Replacements in a minibinder against PhfB

The target was PhfB from Enterobacteriaceae.

Target sequence: MVTLQGSDGVYRDGLTATLTDGTINALACSITTPQLNFIIGDIPASTFGSTVGTTPAGAQNTQNLGLSCSAGTNITVSLSGVQNPDSANPSVMALTGQGSAGTAKGVGVQLLYNGAPLSINSPLLLKRSSGGQETLPLTARYYQTLTSVESGSANATATLNLTYQ

Starting binder: DYKRFFRFDGAELDKDGILTLKFQAYDDKGNPDNDFYVYLALRQDPNDPNKFSYLKKTETMTIKFQGKLRD

In silico complex, binder last:
């Protein structure tokens, strides 16, 4: 698929396109890290208190999203996952096995870029690539959803949807 | 490197909502130059038939989060 970034004409002049030297540059990236595994770790339940919204500093992990891009590509991400049923915060994901015996209670998972949580199903422009290998740090962390936290497994799975334009 | 001008030479909207704009190239003497082509393909907005956008590429990847809370 080839996309031209031509000069579309201003509204009153209609569509204007400029082609230089017959070269067409596709604006796209390719994922170089086909899978990201955020190992948040084995966290004492006592690390969480009774305050909803607690995000302990020791309960996080950062992994780099790798992309190989043509210069000028805008990289937009949308997180697909299941919102944690114990939180109205749209950035808090449900755990695998949420609600089942043996699964932790009172926590969910957030994914952050530049310190800001990504909301589920909410596209976010991460950056415009200057070309070549891009390394985009993502941080996963536990987020307290209930005033009482119970021990158990605390895993999750989600999908990142990457759009290049 | 070439000095060319282009004139609109038609549009086709296919059944999948892809609008293709065709442009005929001309050399600096005004003769048609069939060695150069410009096509601009746009996607019709499914909610507004008068809006079109550049085609874009989408990829997906699975991400996993692992850990546990212990007593």
């Amino acid at each position: 698929m080839v996309t031209l970034q031509g000069s579309d004409g201003v509204y009153r002049d209609g569509l204007t396109a400029t082609l230089t030297d017959g070269t067409i540059n596709a604006l796209a990236c390719s994922i170089t890290t086909p899978q990201l595994n955020f190992i948040i770790g084995d966290i004492p339940a006592s690390t969480f208190g009774s305050t909803v919204g607690t995000t302990p500093a020791g309960a996080q992990n950062t992994q780099n999203l790798g992309l190989s891009c043509s210069a000028g590509t805008n990289i937009t991400v949308s997180l697909s996952g299941v919102q944690n049923p114990d939180s109205a915060n749209p950035s808090v994901m449900a755990l695998t096995g949420q609600g089942s015996a043996g699964t932790a209670k009172g926590v969910g998972v957030q994914l952050l870029y530049n310190g800001a949580p990504l909301s589920i199903n909410s596209p976010l422009l991460l950056k415009r690539s200057s070309g070549g290998q891009e390394t985009l740090p993502l941080t996963a962390r536990y987020y307290q959803t209930l005033t009482s936290v119970e021990s158990g497994s605390a895993n999750a799975t989600a999908t990142l949807n990457l759009t290049y334009q | 490197d070439y000095k060319r001008f282009f004139r609109f030479d038609g549009a086709e909207l296919d059944k999948d909502g892809i609008l293709t704009l065709k442009f005929q190239a001309y050399d600096d003497k005004g003769n048609p130059d069939n060695d150069f082509y410009v096509y601009l393909a746009l996607r019709q907005d499914p909610n507004d038939p008068n809006k079109f956008s550049y085609l874009k590429k989408t990829e997906t990847m699975t991400i996993k989060f692992q850990g546990k809370l212990r007593d």

All structures and changes in binding described here were predicted, not measured.

Step 1 was F36V, in the binder's third strand, where Phe36 had no steady target contact. Here's what it did in the prediction: it raised affinity. Val36 lay against target Pro34, and the binder shifted, gaining hydrogen bonds from its Arg4 and Tyr54 to the target backbone. The smaller side chain may have allowed a better seating. This design became the parent, the best so far and the base for further replacements.

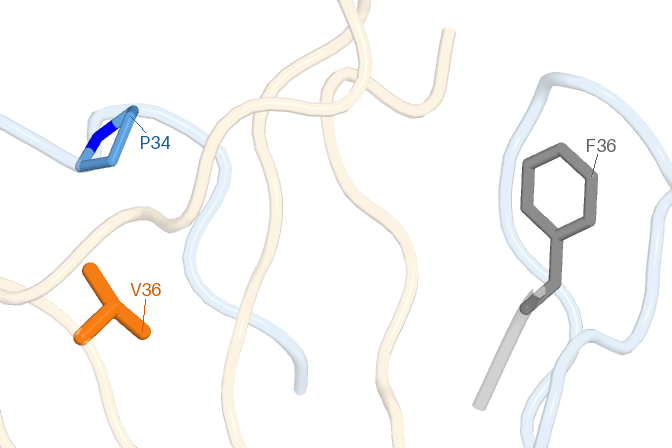
F36V near target Pro34, with the old binder laid onto the new pose, the old side chain gray, the new one orange and the target blue. Throughout, dashed lines are the polar contacts of just the one model drawn; the discussion ignores those that don't recur across predictions.

Step 2 was M61Y/R70Y, both in the binder's fourth strand. Met61 sat among target Ile31, Pro34, Gln35, Leu36 and Leu160, while Arg70 formed a salt bridge with target Asp42. The pair left a much weaker predicted binder. Tyr61 added hydrogen bonds around target Thr33, but Tyr70 could not pair with Asp42 by charge, and the binder moved, losing the Arg4 and Tyr54 bonds. Either replacement could have contributed, and neither was kept.

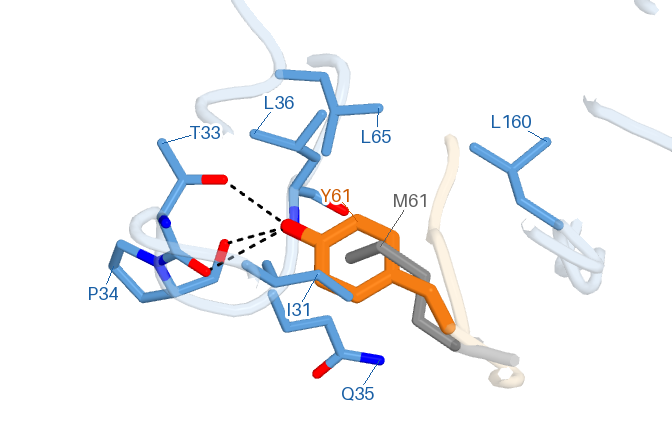
M61Y among target Ile31, Thr33, Pro34, Leu36 and Leu160.

Step 3, D9E/R70Y, combined a first-strand change at Asp9, which had no regular target contact, with replacement of the arginine paired to target Asp42. With these introduced, the model showed looser binding. Glu9 stayed out of contact, while the salt bridge and the Arg4 and Tyr54 bonds disappeared. Position 70 seemed the likelier cause.

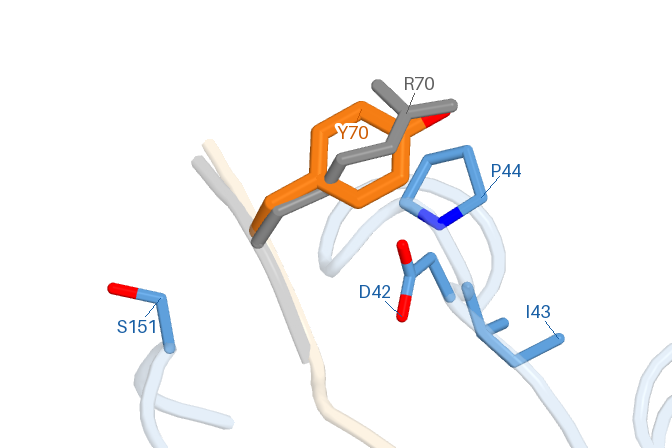
R70Y beside target Asp42, Ile43 and Pro44.

Step 4 was R70Y alone, replacing the side chain that met target Asp42 and Pro44. Carrying it, the modelled complex appeared less stable than the parent. Tyr70 touched both and kept the backbone bonds, but the same shift-related losses recurred. A neutral ring was apparently a poor substitute for the salt bridge, and that could account for step 3.

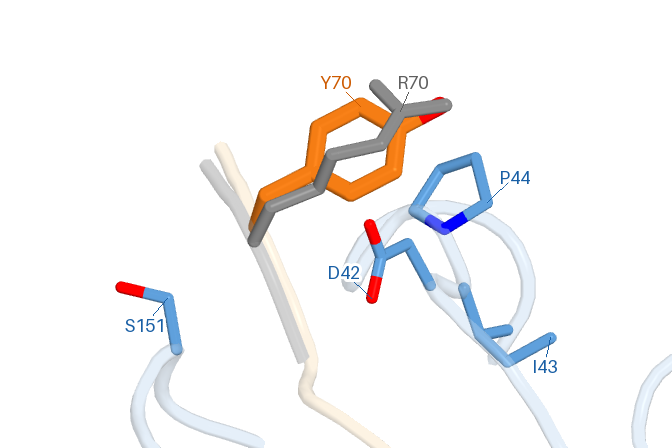
R70Y with target Asp42, Ile43, Pro44 and Ser151.

Step 5 was K3I, at a binder loop lysine with no lasting target contact. From what the model said, it likely diminished binding. Ile3 made no steady contact either, so the contacts did not explain the drop. Lys3 stayed.

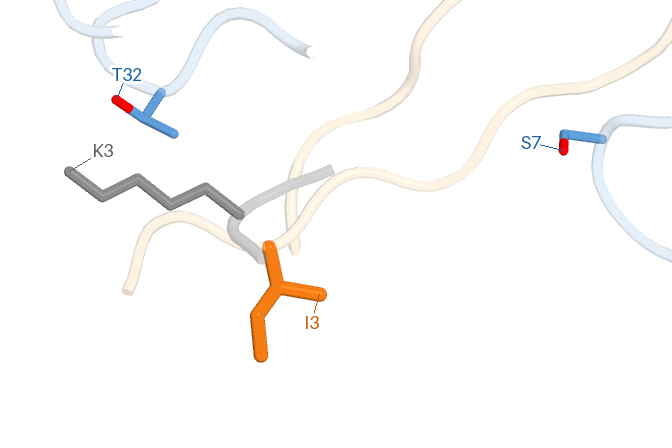
K3I with target Ser7 and Thr32.

Step 6 was L21F/R70S. Binder Leu21, in the second strand, had no steady partner on the target, while Arg70 held target Asp42. The predicted effect was lower affinity. Phe21 reached target Leu19 and Ser70 hydrogen-bonded to Asp42, but the binder shifted and lost the Arg4 and Tyr54 bonds. A neutral hydrogen bond probably could not replace the charge pair, though L21F may have shared the blame.

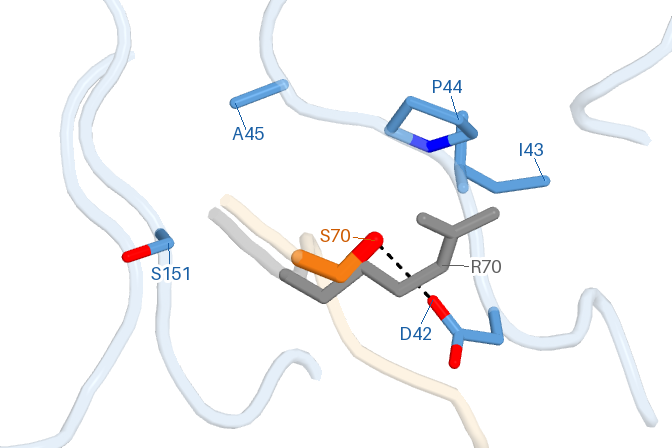
R70S near target Asp42, Ile43 and Ala45.

Step 7 was L69V/R70K. Next to the salt-bridging Arg70, binder Leu69 filled a hydrophobic pocket of target Phe48, Ala104, Val107 and Tyr142. The pair left the binder weaker in the prediction. Val69 lost Phe48, Val107 and Tyr142, touching Ala45, Val149 and Ser151 instead, and Lys70 formed no salt bridge despite its charge. Both side chains may have lacked the necessary reach.

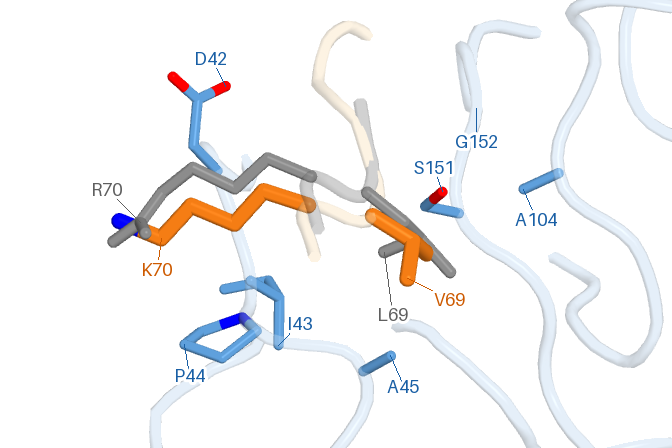
L69V/R70K near target Asp42, Pro44, Ala45 and Ala104.

Step 8, F5W/L69V, changed the same pocket leucine along with binder Phe5, a first-strand residue without steady target contact. The computed result was looser binding. Trp5 gained no partner, and Val69 again missed the pocket's aromatic residues, this time with Arg70 retained. That suggested valine was too short, although it was never tried alone.

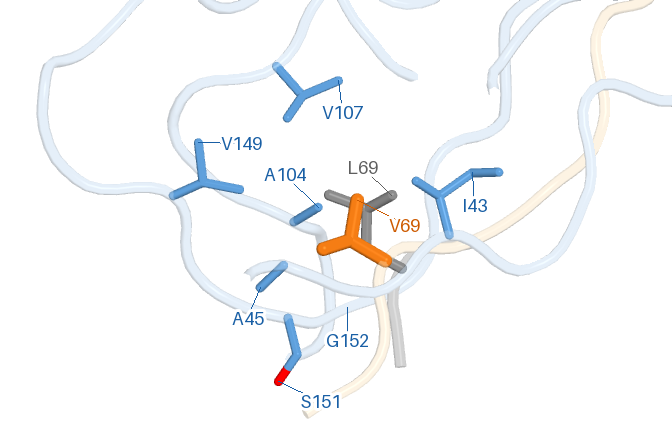
L69V among target Ala45, Ala104, Val107 and Ser151.

Step 9 was E59D, in the fourth strand. Binder Glu59 touched target Ser30 and hydrogen-bonded to Tyr164 and the Ile31 backbone. With aspartate there, the predicted complex looked less stable than the parent. Asp59 kept the Tyr164 bond but lost Ser30 and the bond to Ile31, and the binder shifted. Being one carbon shorter, it probably could not span the site.

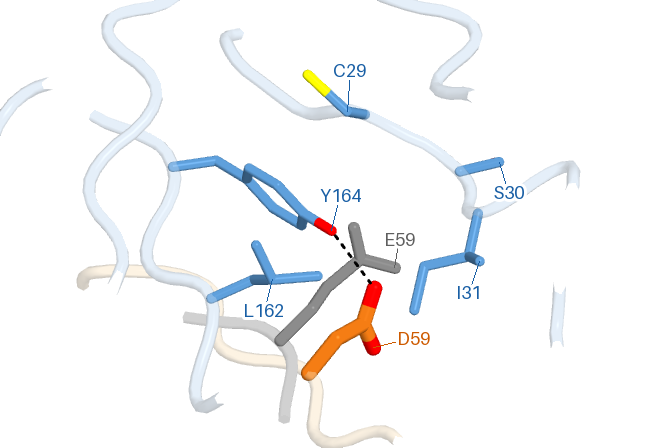
E59D near target Ser30, Ile31, Leu162 and Tyr164.

Step 10 was F8I/R70K, changing binder Phe8, which had no steady target contact, and the partner of target Asp42. According to the model, this likely reduced binding. Ile8 found no partner, and Lys70 again lay against Asp42 without a salt bridge. Arginine's broad guanidinium group seemed to matter beyond its charge, though F8I could also have disturbed the fold.

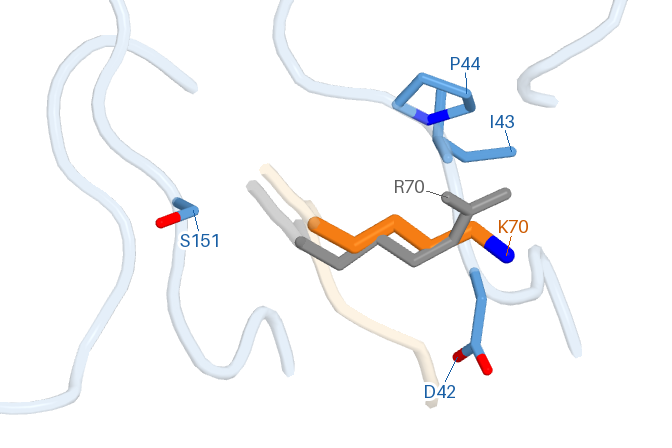
R70K beside target Asp42 and Pro44.

Step 11 was R4V/K68D. Binder Arg4 hydrogen-bonded from its loop to the target Ile31 backbone, and Lys68 formed another salt bridge with target Asp42. Together the replacements lowered predicted affinity. Val4 only grazed target Leu4, and Asp68 kept just its backbone bonds. Both lost interactions, plus possible repulsion between the aspartates, could have contributed. The parent remained the F36V design.

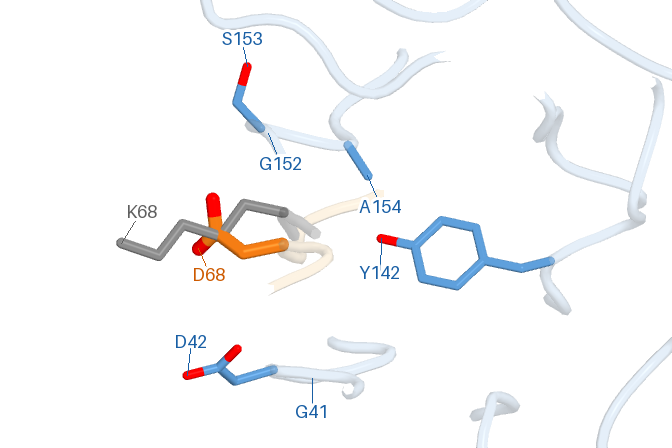
K68D near target Gly41, Asp42 and Tyr142.

Step 12 was F6Y/M61Y. Binder Phe6, in the first strand, had no steady target contact, and Met61 occupied the site around target Ile31, Leu36 and Leu160. The pair left a much stronger predicted binder and became the new parent. Tyr61 kept methionine's contacts, reached target Leu65, and hydrogen-bonded to Thr33 and the backbones of Pro34 and Leu36. Tyr6 made no steady contact, but binder Tyr2 now engaged target Thr32 and Thr33. Tyrosine plausibly suited a greasy site with a polar rim. However, M61Y had also been in step 2, which fared worse than R70Y alone, so its value seemed to depend on context and the credit belonged to the pair.

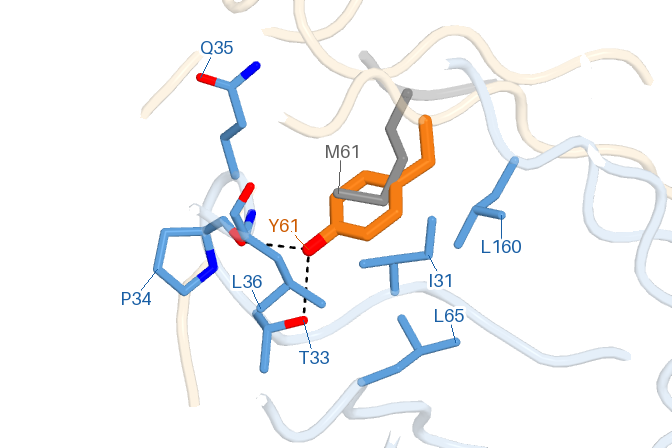
M61Y with target Thr33, Pro34, Leu36, Leu65 and Leu160.

Step 13 was E59Q/K68R. Binder Glu59 met target Ser30, Ile31 and Tyr164, and Lys68 paired with target Asp42. With both introduced, the model gave looser binding than the new parent. Arg68 kept the salt bridge, and Gln59 kept the hydrogen bonds while losing touch with Ser30. Such small contact changes left the cause unclear.

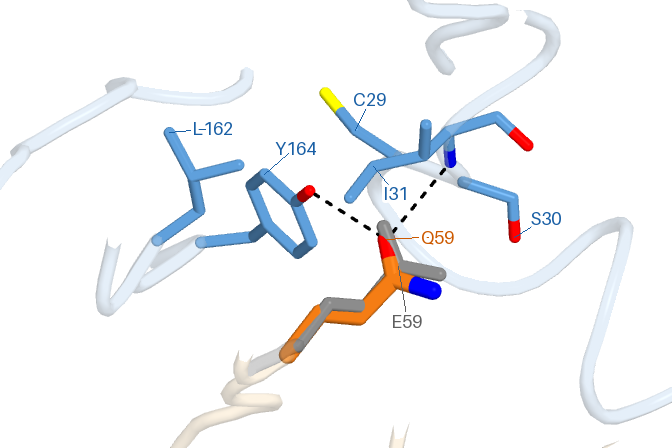
E59Q near target Ser30, Ile31 and Tyr164.

Step 14 was Y2I/L69Y. Binder Tyr2 rested on target Thr33 and Pro34, and Leu69 sat in the Phe48 pocket. Carrying these, the modelled complex appeared about as stable as the parent, which was retained. Ile2 preserved the loop contacts, and Tyr69 kept most of the pocket, trading target Ala104 for Val149. The pocket seemed to accept a larger residue here, unless opposing effects cancelled.

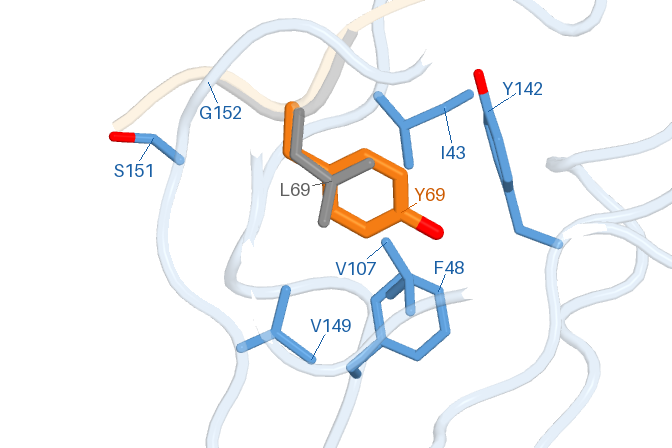
L69Y among target Ile43, Phe48, Val107, Tyr142 and Val149.

Step 15 was L21V/E59P. Binder Leu21 had no steady target contact, while Glu59 bonded to target Ile31 and Tyr164 and paired backbones with Leu162. The model indicated that binding likely fell sharply. Val21 remained out of contact, Pro59 lost every steady contact, and the binder shifted, detaching Tyr2. Proline has no backbone NH and probably broke the strand pairing, though L21V was not tested separately.

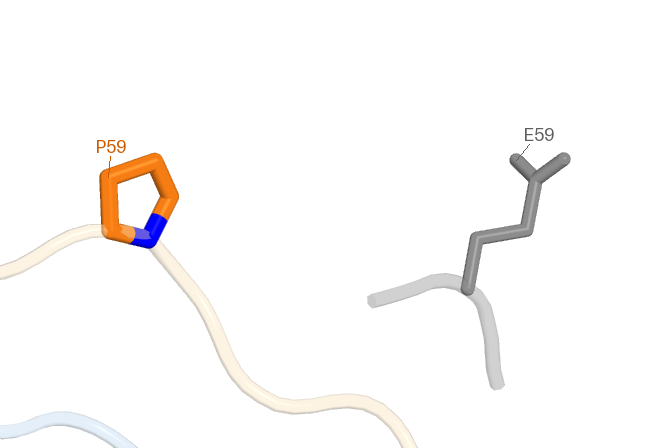
E59P, with the old binder laid onto the new pose and no target residue close enough to draw.

Step 16 was K57W, in the fourth strand. Binder Lys57 hydrogen-bonded to target Ser30 and the Cys29 backbone and lay along Tyr164. The replacement lowered computed affinity. Trp57 kept the backbone pairing with Tyr164 but turned to target Ile24, Asn25 and Ala28. Those new contacts apparently did not repay the loss of lysine's polar ones.

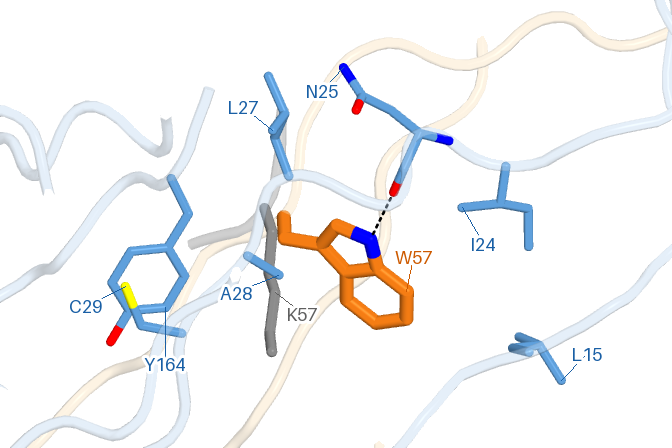
K57W near target Ile24, Asn25, Ala28, Cys29 and Tyr164.

Step 17 was F8L/L69Y, changing binder Phe8, still without steady target contact, and Leu69 in the Phe48 pocket. It left a far weaker predicted binder. No reliable bound structure emerged, so contacts could not be assessed. Since Tyr69 was tolerated in step 14, suspicion fell on F8L or the combination; Phe8 may have supported the binder's own fold.

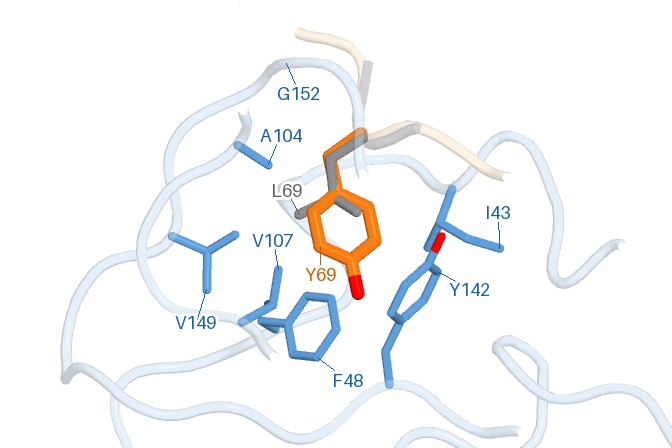
L69Y with target Phe48, Val107, Tyr142 and Val149.

The best design was that of step 12, carrying F6Y/F36V/M61Y, and it was predicted to bind far better than the start.

Final binder: DYKRFYRFDGAELDKDGILTLKFQAYDDKGNPDNDVYVYLALRQDPNDPNKFSYLKKTETYTIKFQGKLRD

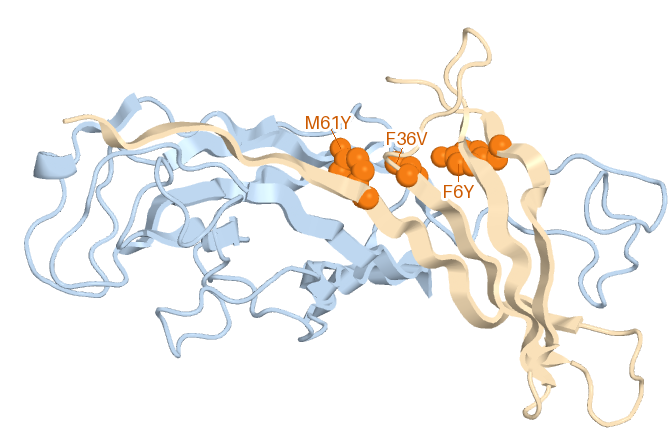
The final complex, with the target pale blue, the binder pale orange and side chains that differ from the start as orange spheres.

For PhfB, the predictions favored an unbroken binder strand from about Lys57 to Arg70, pairing backbones with target stretches Leu36 to Ala45 and Gly152 to Tyr164. Its hydrophobic anchors were Tyr61 (in the company of Tyr6), Ile63 and Phe65, the latter two never varied, and leucine or possibly tyrosine at 69. The preferred polar residues were Lys57 and Glu59 near target Ser30, and Lys68 and Arg70 against target Asp42. Beyond that strand, the predictions favored the smaller Val36 by target Pro34 and a loop placing binder residues 2 and 4 against target Ile31 to Pro34.

They argued against proline or aspartate at 59, tryptophan at 57, an acid at 68, valine at 69 and each replacement tried for Arg70, although several were seen only in pairs. They also favored keeping binder Lys3 and Phe8, even though neither steadily touched the target.